Reshaping a minibinder against a bacterial DUF4269 protein

The target is a bacterial DUF4269 domain-containing protein: MRIEFTREIEHLGILDKLRPFDPVVIGTPPLGIDVANNDIDIACSYDDLDRFKMDSTTQFECFKNFEIRDSTAQNEESVVVQFSALNWDIELFCQSIPTGQQWGVRYFRIEKRLLAVVPKLKATVIKLRQSGLKTEPAFAIALGLSGDPYLALLDLEHEGHDELLQLVETQPKVMENRPHSDPNTKLG

The starting design is a 94-residue minibinder: GRRPRLVAGIILVDADGRLRLVEADGRLSDFLRARVEEIAAESDDPEIARLARRATAALDRYEETGDEDAYDEAFDLLIELVARAFDPDRRRYR

In silico complex, binder last:
Amino acid sequence: MRIEFTREIEHLGILDKLRPFDPVVIGTPPLGIDVANNDIDIACSYDDLDRFKMDSTTQFECFKNFEIRDSTAQNEESVVVQFSALNWDIELFCQSIPTGQQWGVRYFRIEKRLLAVVPKLKATVIKLRQSGLKTEPAFAIALGLSGDPYLALLDLEHEGHDELLQLVETQPKVMENRPHSDPNTKLG
Amino acid sequence: GRRPRLVAGIILVDADGRLRLVEADGRLSDFLRARVEEIAAESDDPEIARLARRATAALDRYEETGDEDAYDEAFDLLIELVARAFDPDRRRYR
């Protein structure tokens, strides 16, 4: 049993330690859709990459499984810091662009609005994630969106709460449909 | 490109814990088939083609027999198709 992710963050003082890097807690725990092995994910922004690496190493290398590695995302150099805290694995993801422009934060905000508009979606997303889907594909599948799930979700970024409500409320009346099992049904 | 749209409705979890399509006039198996075909049509990866054929065959068996194991197989293959076709680290979104 893990303690709530907010208690872990408070115990570590991690947001205060990351304050120079504009930290934003993202990922599945703040959305309430995490499964047993999910990390706490924190998006960060740097002005000076070497400073971020040095500060992260100084503050977090004492934790188990500490790793720091370079990566590329959004055609930008990025850094991933990972370590195991008391009850949660932690991942920091840092880019030179502001956190609000990072895909991780943009998807998080879209997903948070979707769960607010369609609360029943939570159980579906959890079940799809338990089956092995990443979060964004799980939302896209659950909403019946066609095409690339990452592009499909980004297309919703500028839809406000009321616009998303309209999408849901204009769907046909809710009916439970079971998988088809009629032996006389034409094949596909 | 074109903006994606809600196509088939919303998939929710029912009282038995199974995924169901919430829409007026469609079947979840038709939704799954459409998604498998879409992924295969947009890919030249031979493994995606092979997974798509297996998923289609499982959906055919489900439609013929009502075998829930065939349905579960088709869903698992769709998940594998999605995971293989859409790698977030390789998909640079604006």
């Amino acid at each position: 049993m893990r303690i709530e992710f907010t208690r872990e963050i408070e115990h570590l003082g991690i947001l205060d330690k990351l304050r120079p890097f504009d930290p934003v807690v993202i990922g599945t725990p703040p959305l309430g859709i995490d499964v047993a092995n999910n990390d706490i994910d924190i998006a960060c922004s740097y002005d000076d990459l070497d400073r971020f690496k040095m500060d992260s190493t100084t503050q977090f290398e004492c934790f188990k499984n500490f790793e720091i590695r370079d990566s590329t995302a959004q055609n930008e150099e990025s850094v991933v810091v990972q370590f195991s805290a008391l009850n949660w694995d932690i991942e920091l993801f840092c880019q030179s662009i502001p956190t609000g422009q990072q895909w991780g934060v943009r998807y998080f905000r879209i997903e948070k609005r979707l769960l607010a508009v369609v609360p029943k979606l939570k159980a579906t997303v959890i079940k799809l994630r338990q089956s092995g889907l990443k979060t964004e594909p799980a939302f896209a599948i659950a909403l019946g969106l066609s095409g690339d799930p990452y592009l499909a979700l980004l297309d919703l970024e500028h839809e406000g709460h009321d616009e998303l409500l309209q999408l849901v409320e204009t769907q046909p009346k809710v009916m439970e449909n079971r998988p088809h099992s009629d032996p006389n049904t034409k094949l596909g | 490109g074109r903006r994606p749209r809600l196509v088939a409705g919303i998939i929710l979890v029912d009282a038995d814990g199974r995924l169901r399509l919430v829409e007026a006039d469609g079947r979840l198996s038709d939704f799954l088939r459409a998604r498998v075909e879409e992924i295969a049509a947009e890919s030249d990866d031979p493994e995606i083609a092979r997974l798509a054929r297996r998923a289609t065959a499982a959906l055919d068996r489900y439609e013929e027999t009502g075998d829930e194991d065939a349905y579960d197989e088709a869903f698992d293959l769709l998940i594998e198709l999605v995971a293989r076709a859409f790698d977030p680290d390789r998909r640079r979104y604006r």

The site centres on target residues K120 to Y150, where helices offer hydrophobic surface and loops expose backbone groups. The binder's first strand hydrogen-bonds to the target's T124 and A142, its first helix meets the G144 to G147 loop, and its third helix covers L128 and L133. Residue numbers above 100 always belong to the target.

All structures and binding outcomes here are predictions, with no measured affinities behind them. Each variant is compared with the working design, the best so far.

Combining L12F and G17D is likely a wash for predicted binding. Binder strand residue 12 leaves K120 and only grazes T124, while D17 keeps its backbone hydrogen bond to K127 and adds a salt bridge. The binder resettles, and its V13 loses touch with T124, which may cancel the benefit of the new charge pair. Neither change is kept.

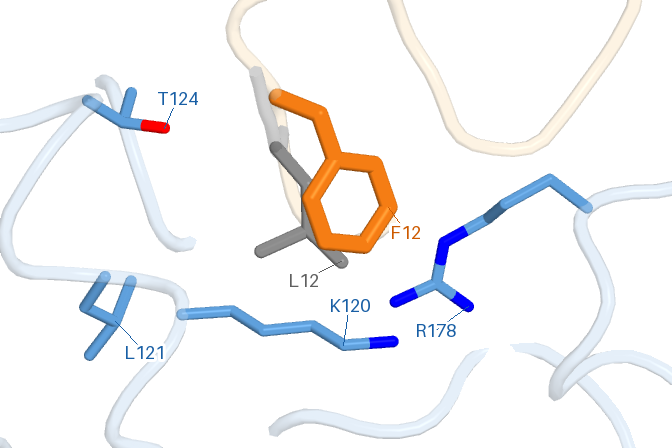
L12F near target K120, L121 and T124, with the old side chain gray, the new one orange and target residues blue. Dashes in these pictures mark polar contacts in a single prediction; the text goes by what most predictions agree on, which may be fewer bonds.

The computed verdict on A83E, F86Y and R92I is improved binding. In the binder's third helix, alanine 83 has no steady partner, but glutamate reaches L133 and K134, engaging both the lysine's charge and its backbone. In the tail, Y86 lies against D148, P149 and Y150 as phenylalanine does, and I92 gives up W103. The glutamate is a plausible contributor, though it is not tested alone. All three changes enter the working design.

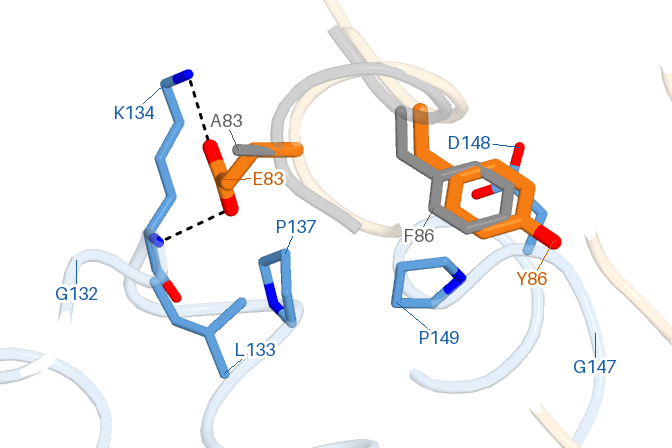
F86Y and A83E beside target L133, K134, D148 and P149.

Modelled binding after E23H and F31Y is stronger. Binder loop residue 23 trades its contact with Q171 for a light brush along V168, Q171, P172 and V174. In the first helix, Y31 still rests on G144 and now hydrogen-bonds to the L145 backbone, while the binder's R35 gains contact with S146. Tyrosine may suit this spot because its ring covers a glycine and its hydroxyl can bond to exposed backbone. Both changes carry forward.

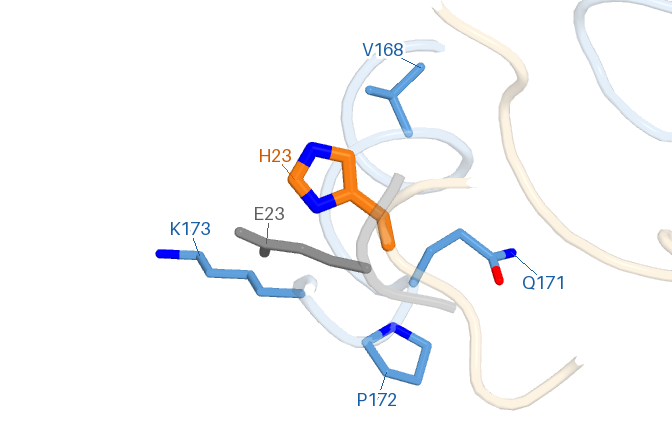
E23H beside target V168, Q171 and P172.

The variant with H23K, D87F and P88F is expected to bind less strongly. K23 only skims V168. In the binder's tail, F87 grazes Y150, and F88 extends proline's contact with Y150 to W103 and Y107. Added aromatic contact does not explain a loss, although removing proline could loosen the tail. The working design stays as it is.

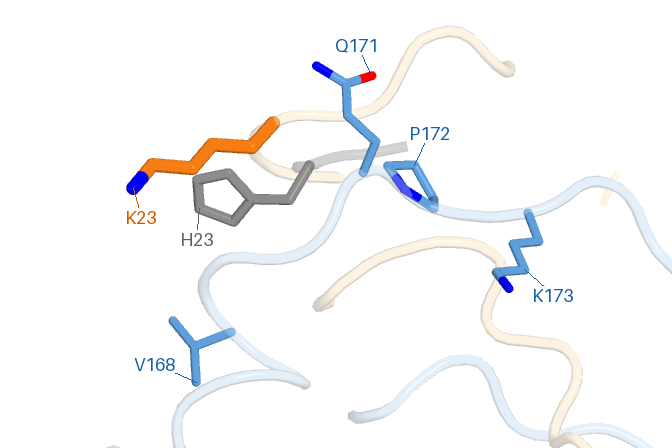
H23K beside target V168, Q171 and P172.

Put simply, Y31V, Y86F and I92H make this binder stick less tightly in the prediction. Valine 31 loses both G144 and the bond to L145, apparently too short to reach the loop. F86 keeps D148 to Y150 but drops G147. I92, which touches W103 in the working design's current model, becomes a histidine that merely brushes L151. Any of these losses could matter, and the variant is set aside.

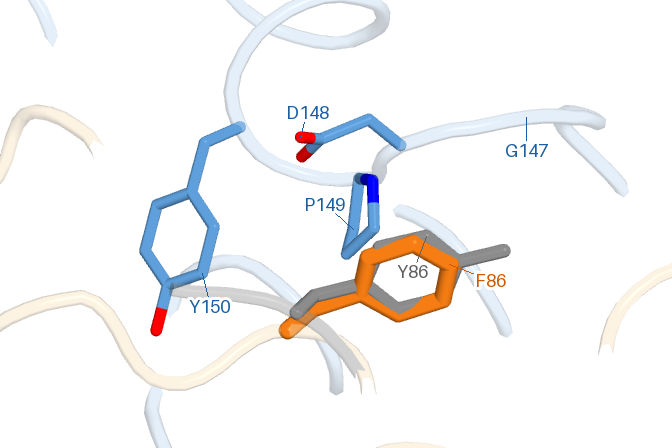
Y86F against target G147, D148, P149 and Y150.

R27E with I92R is likely to leave predicted binding level. Binder loop residue 27 swaps a faint contact with D182 for one with R178, and residue 92 loses W103. Such peripheral contacts seem to count for little, and neither change is adopted.

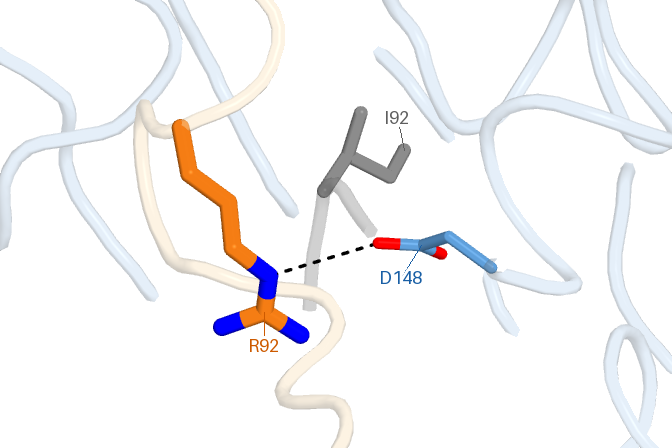
I92R near target D148, with the old binder laid onto the new pose.

For R27N, E83Q and R90V, the computed verdict is reduced binding. N27 loses a slight touch on D182, and binder position 90 has no steady partner either way. Q83 stays on L133, but leaves K134 and bonds to the G132 backbone instead. That is the clearest change in contacts, though it cannot be separated from the loop substitutions. The variant is dropped.

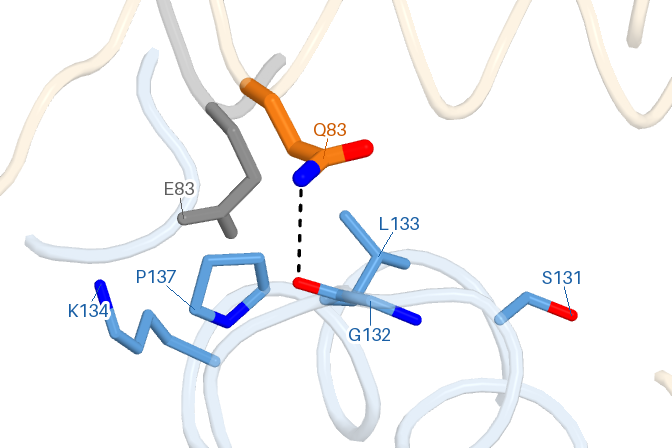
E83Q beside target G132, L133 and K134.

Predicted binding after E80Q and I92R is about the same. Position 80, in the binder's third helix, makes no lasting contact with either side chain. Arginine 92 leans on W103 as isoleucine does, so the tryptophan seems to accept either. The working design is unchanged.

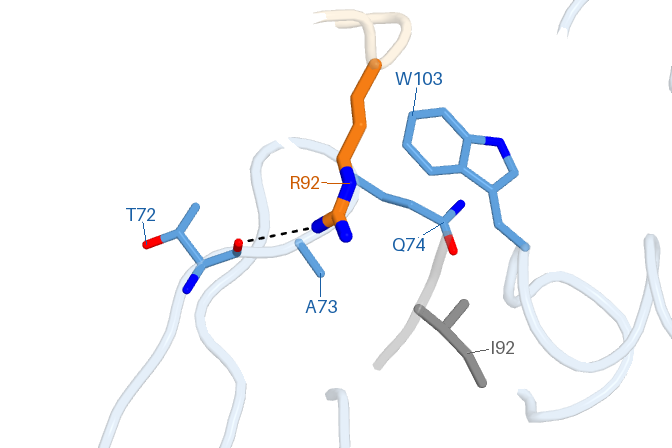
I92R near target A73 and W103, with the old binder laid onto the new pose.

The L12F, E63I and F75L variant probably binds less strongly, as modelled. F12 again leaves K120, and the binder's V13 again loses its hydrogen bond to T124. Position 63, in the second helix, stays clear of the target. In the third helix, leucine 75 fails to reach L128 as phenylalanine does. Since L12F earlier appears in a neutral variant, this lost hydrophobic contact is a reasonable suspect, although G17D may have compensated there. None is kept.

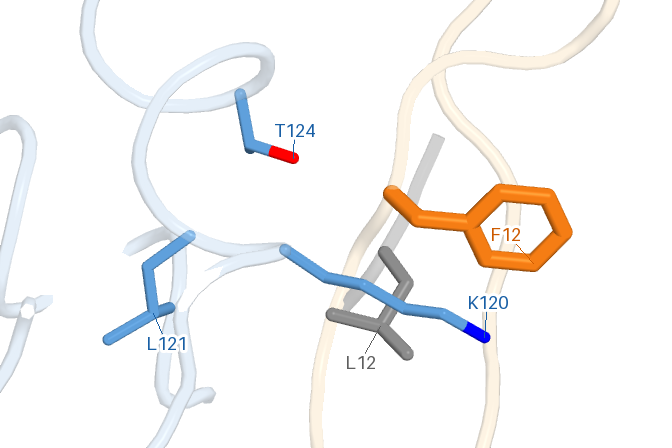
L12F near target K120, L121 and T124.

In plain terms, I79F, R90Y and Y93M are predicted to loosen the binder's grip greatly. In the third helix, I79 fits against S131, G132 and L133; phenylalanine leaves G132 and reaches L128 and I141. Meanwhile the binder's F75 loses L128 and its E83 loses L133, suggesting that the larger ring crowds out its neighbours. Tail residues 90 and 93, unengaged in the working design, find the target's A73 and D41 respectively. Despite these new contacts, the variant is discarded.

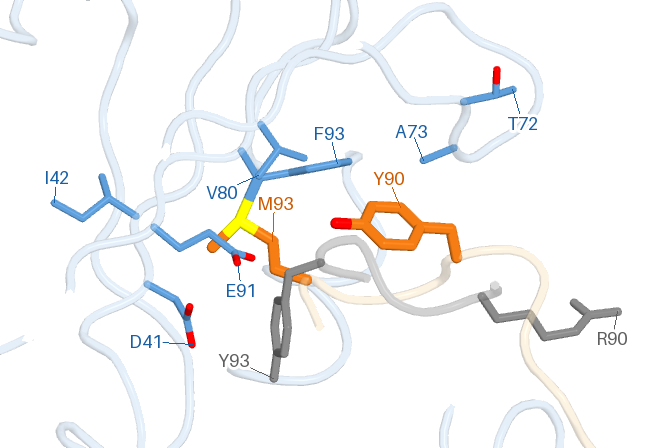
Y93M and R90Y near target D41, T72 and A73.

The set R20K, R35Q and E83S is likely a setback for computed binding. Binder strand position 20 stays out of contact. In the first helix, Q35 keeps S146 but loses arginine's hydrogen bond to the G147 backbone. The short S83 gives up K134 and only grazes G132 and L133, and the binder's I79 loses G132. Two helices thus have less hold on the target's loops, and the changes are not retained.

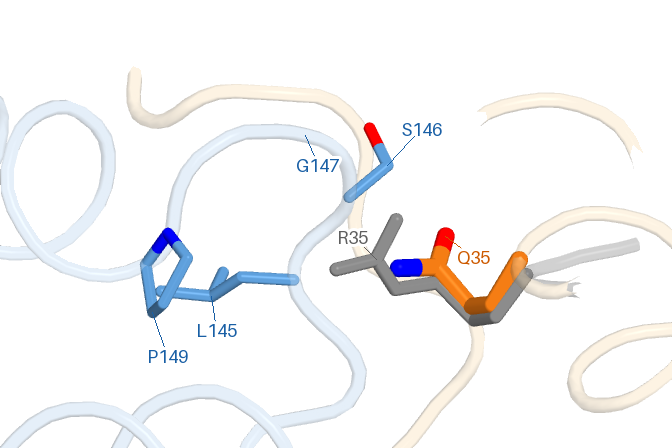
R35Q beside target L145, S146 and G147.

The modelled verdict on R35G with E83K is sharply reduced binding. Glycine 35 loses all of arginine's contacts and may also destabilize the binder's helix. K83 leaves K134, barely reaching G132 and L133, and I79 again loses G132. Arginine's length and hydrogen-bond donors seem well matched to the target's exposed backbone, but this pair cannot divide the blame. The working design stands.

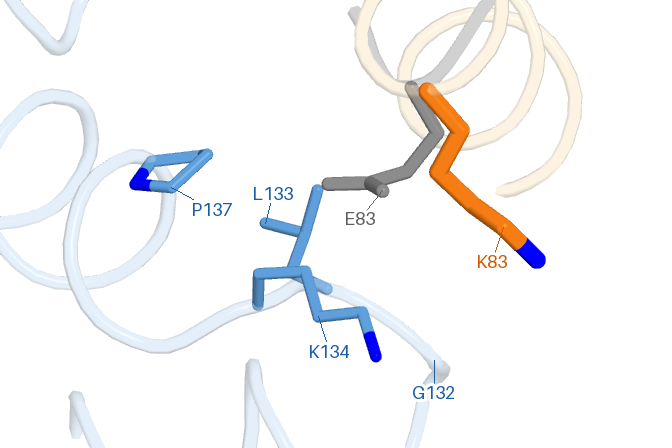
E83K near target G132, L133 and K134.

Binding after L21M, L28G and I92R is predicted to be stronger. Neither binder strand position 21 nor loop position 28 has a steady target contact, before or after, and residue 92 stays on W103. As the binder shifts, its R35 gains a bond to the L145 backbone, and its F75 picks up I141 while I11 lets go of it. I92R has twice appeared in neutral variants, so positions 21 and 28 may act indirectly through the binder's shape. All three changes join the working design.

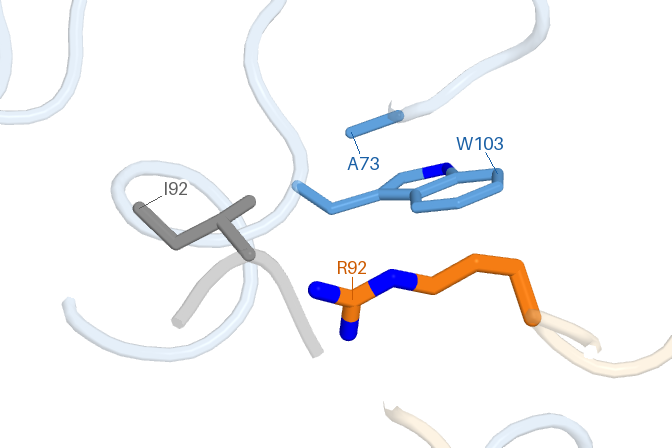
I92R near target A73 and W103, with the old binder laid onto the new pose.

The L19M, H23N and R35L variant is expected to bind far less strongly. On the binder's second strand, M19 keeps K127 and L128 but loses T124, and nearby G17 loses its bond to K127. Position 23 has no steady contact in either model. Leucine 35, whose side chain cannot donate hydrogen bonds, loses L145, S146 and G147. Each replacement of R35 so far accompanies a predicted loss, which suggests its backbone bonds matter. The variant is left behind.

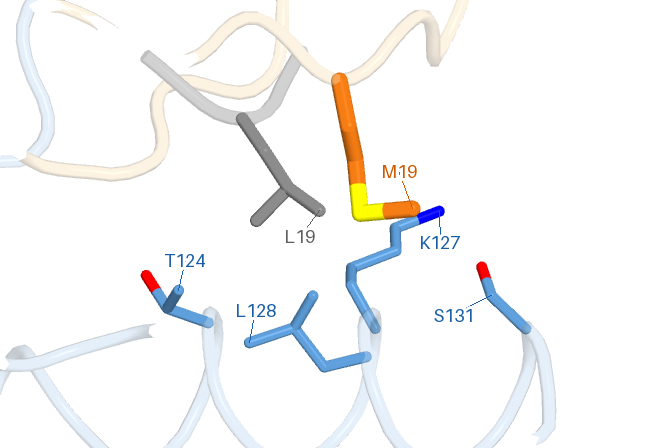
L19M against target T124, K127 and L128.

Simply put, V22D and E83K leave the binder sticking about as tightly in the prediction. Binder strand position 22 has no steady partner before or after. K83 gives up the salt bridge and backbone bond to K134 but settles against G132 and L133. Elsewhere, V13 loses its bond to T124 and R92 leaves W103. The contacts do not explain the tie, but it suggests E83 is dispensable and points toward glycine 35 in the earlier R35G and E83K loss. Neither change is kept.

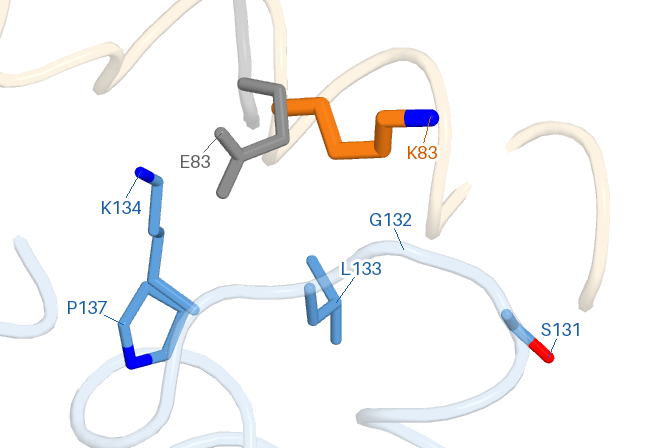
E83K beside target G132, L133 and K134.

The best design overall carries L21M, E23H, L28G, F31Y, A83E and F86Y, with position 92 back at its original arginine. Its modelled interface is confident, and it is predicted to bind far better than the start: GRRPRLVAGIILVDADGRLRMVHADGRGSDYLRARVEEIAAESDDPEIARLARRATAALDRYEETGDEDAYDEAFDLLIELVERAYDPDRRRYR

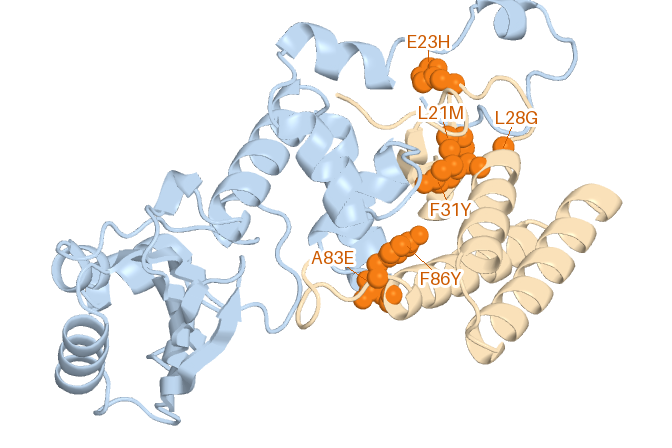
The final complex, with the target pale blue, the binder pale orange and side chains that differ from the start as orange spheres.

For this target, the predictions favor a binder that grips exposed backbone and covers the hydrophobic surface beside it. In the binder's first helix, they favor tyrosine at 31 and arginine at 35, both long enough to hydrogen-bond to the L145 to G147 loop. Its strands hold T124, K127 and A142 through I11, V13, G17 and L19. Its third helix suits phenylalanine at 75 against L128 and I141, and compact hydrophobic residues at 79 and 82 against L133. Glutamate at 83 complements K134, though lysine can be tolerated, and an aromatic ring at 86 covers D148 to Y150. Position 92 accepts arginine or isoleucine.

The predictions argue against shortening 31 or 75, enlarging 79, or adding aromatic bulk to the tail merely to gain contacts. Because changes always come in groups, these lessons are inferences, and the most consistent is to keep R35.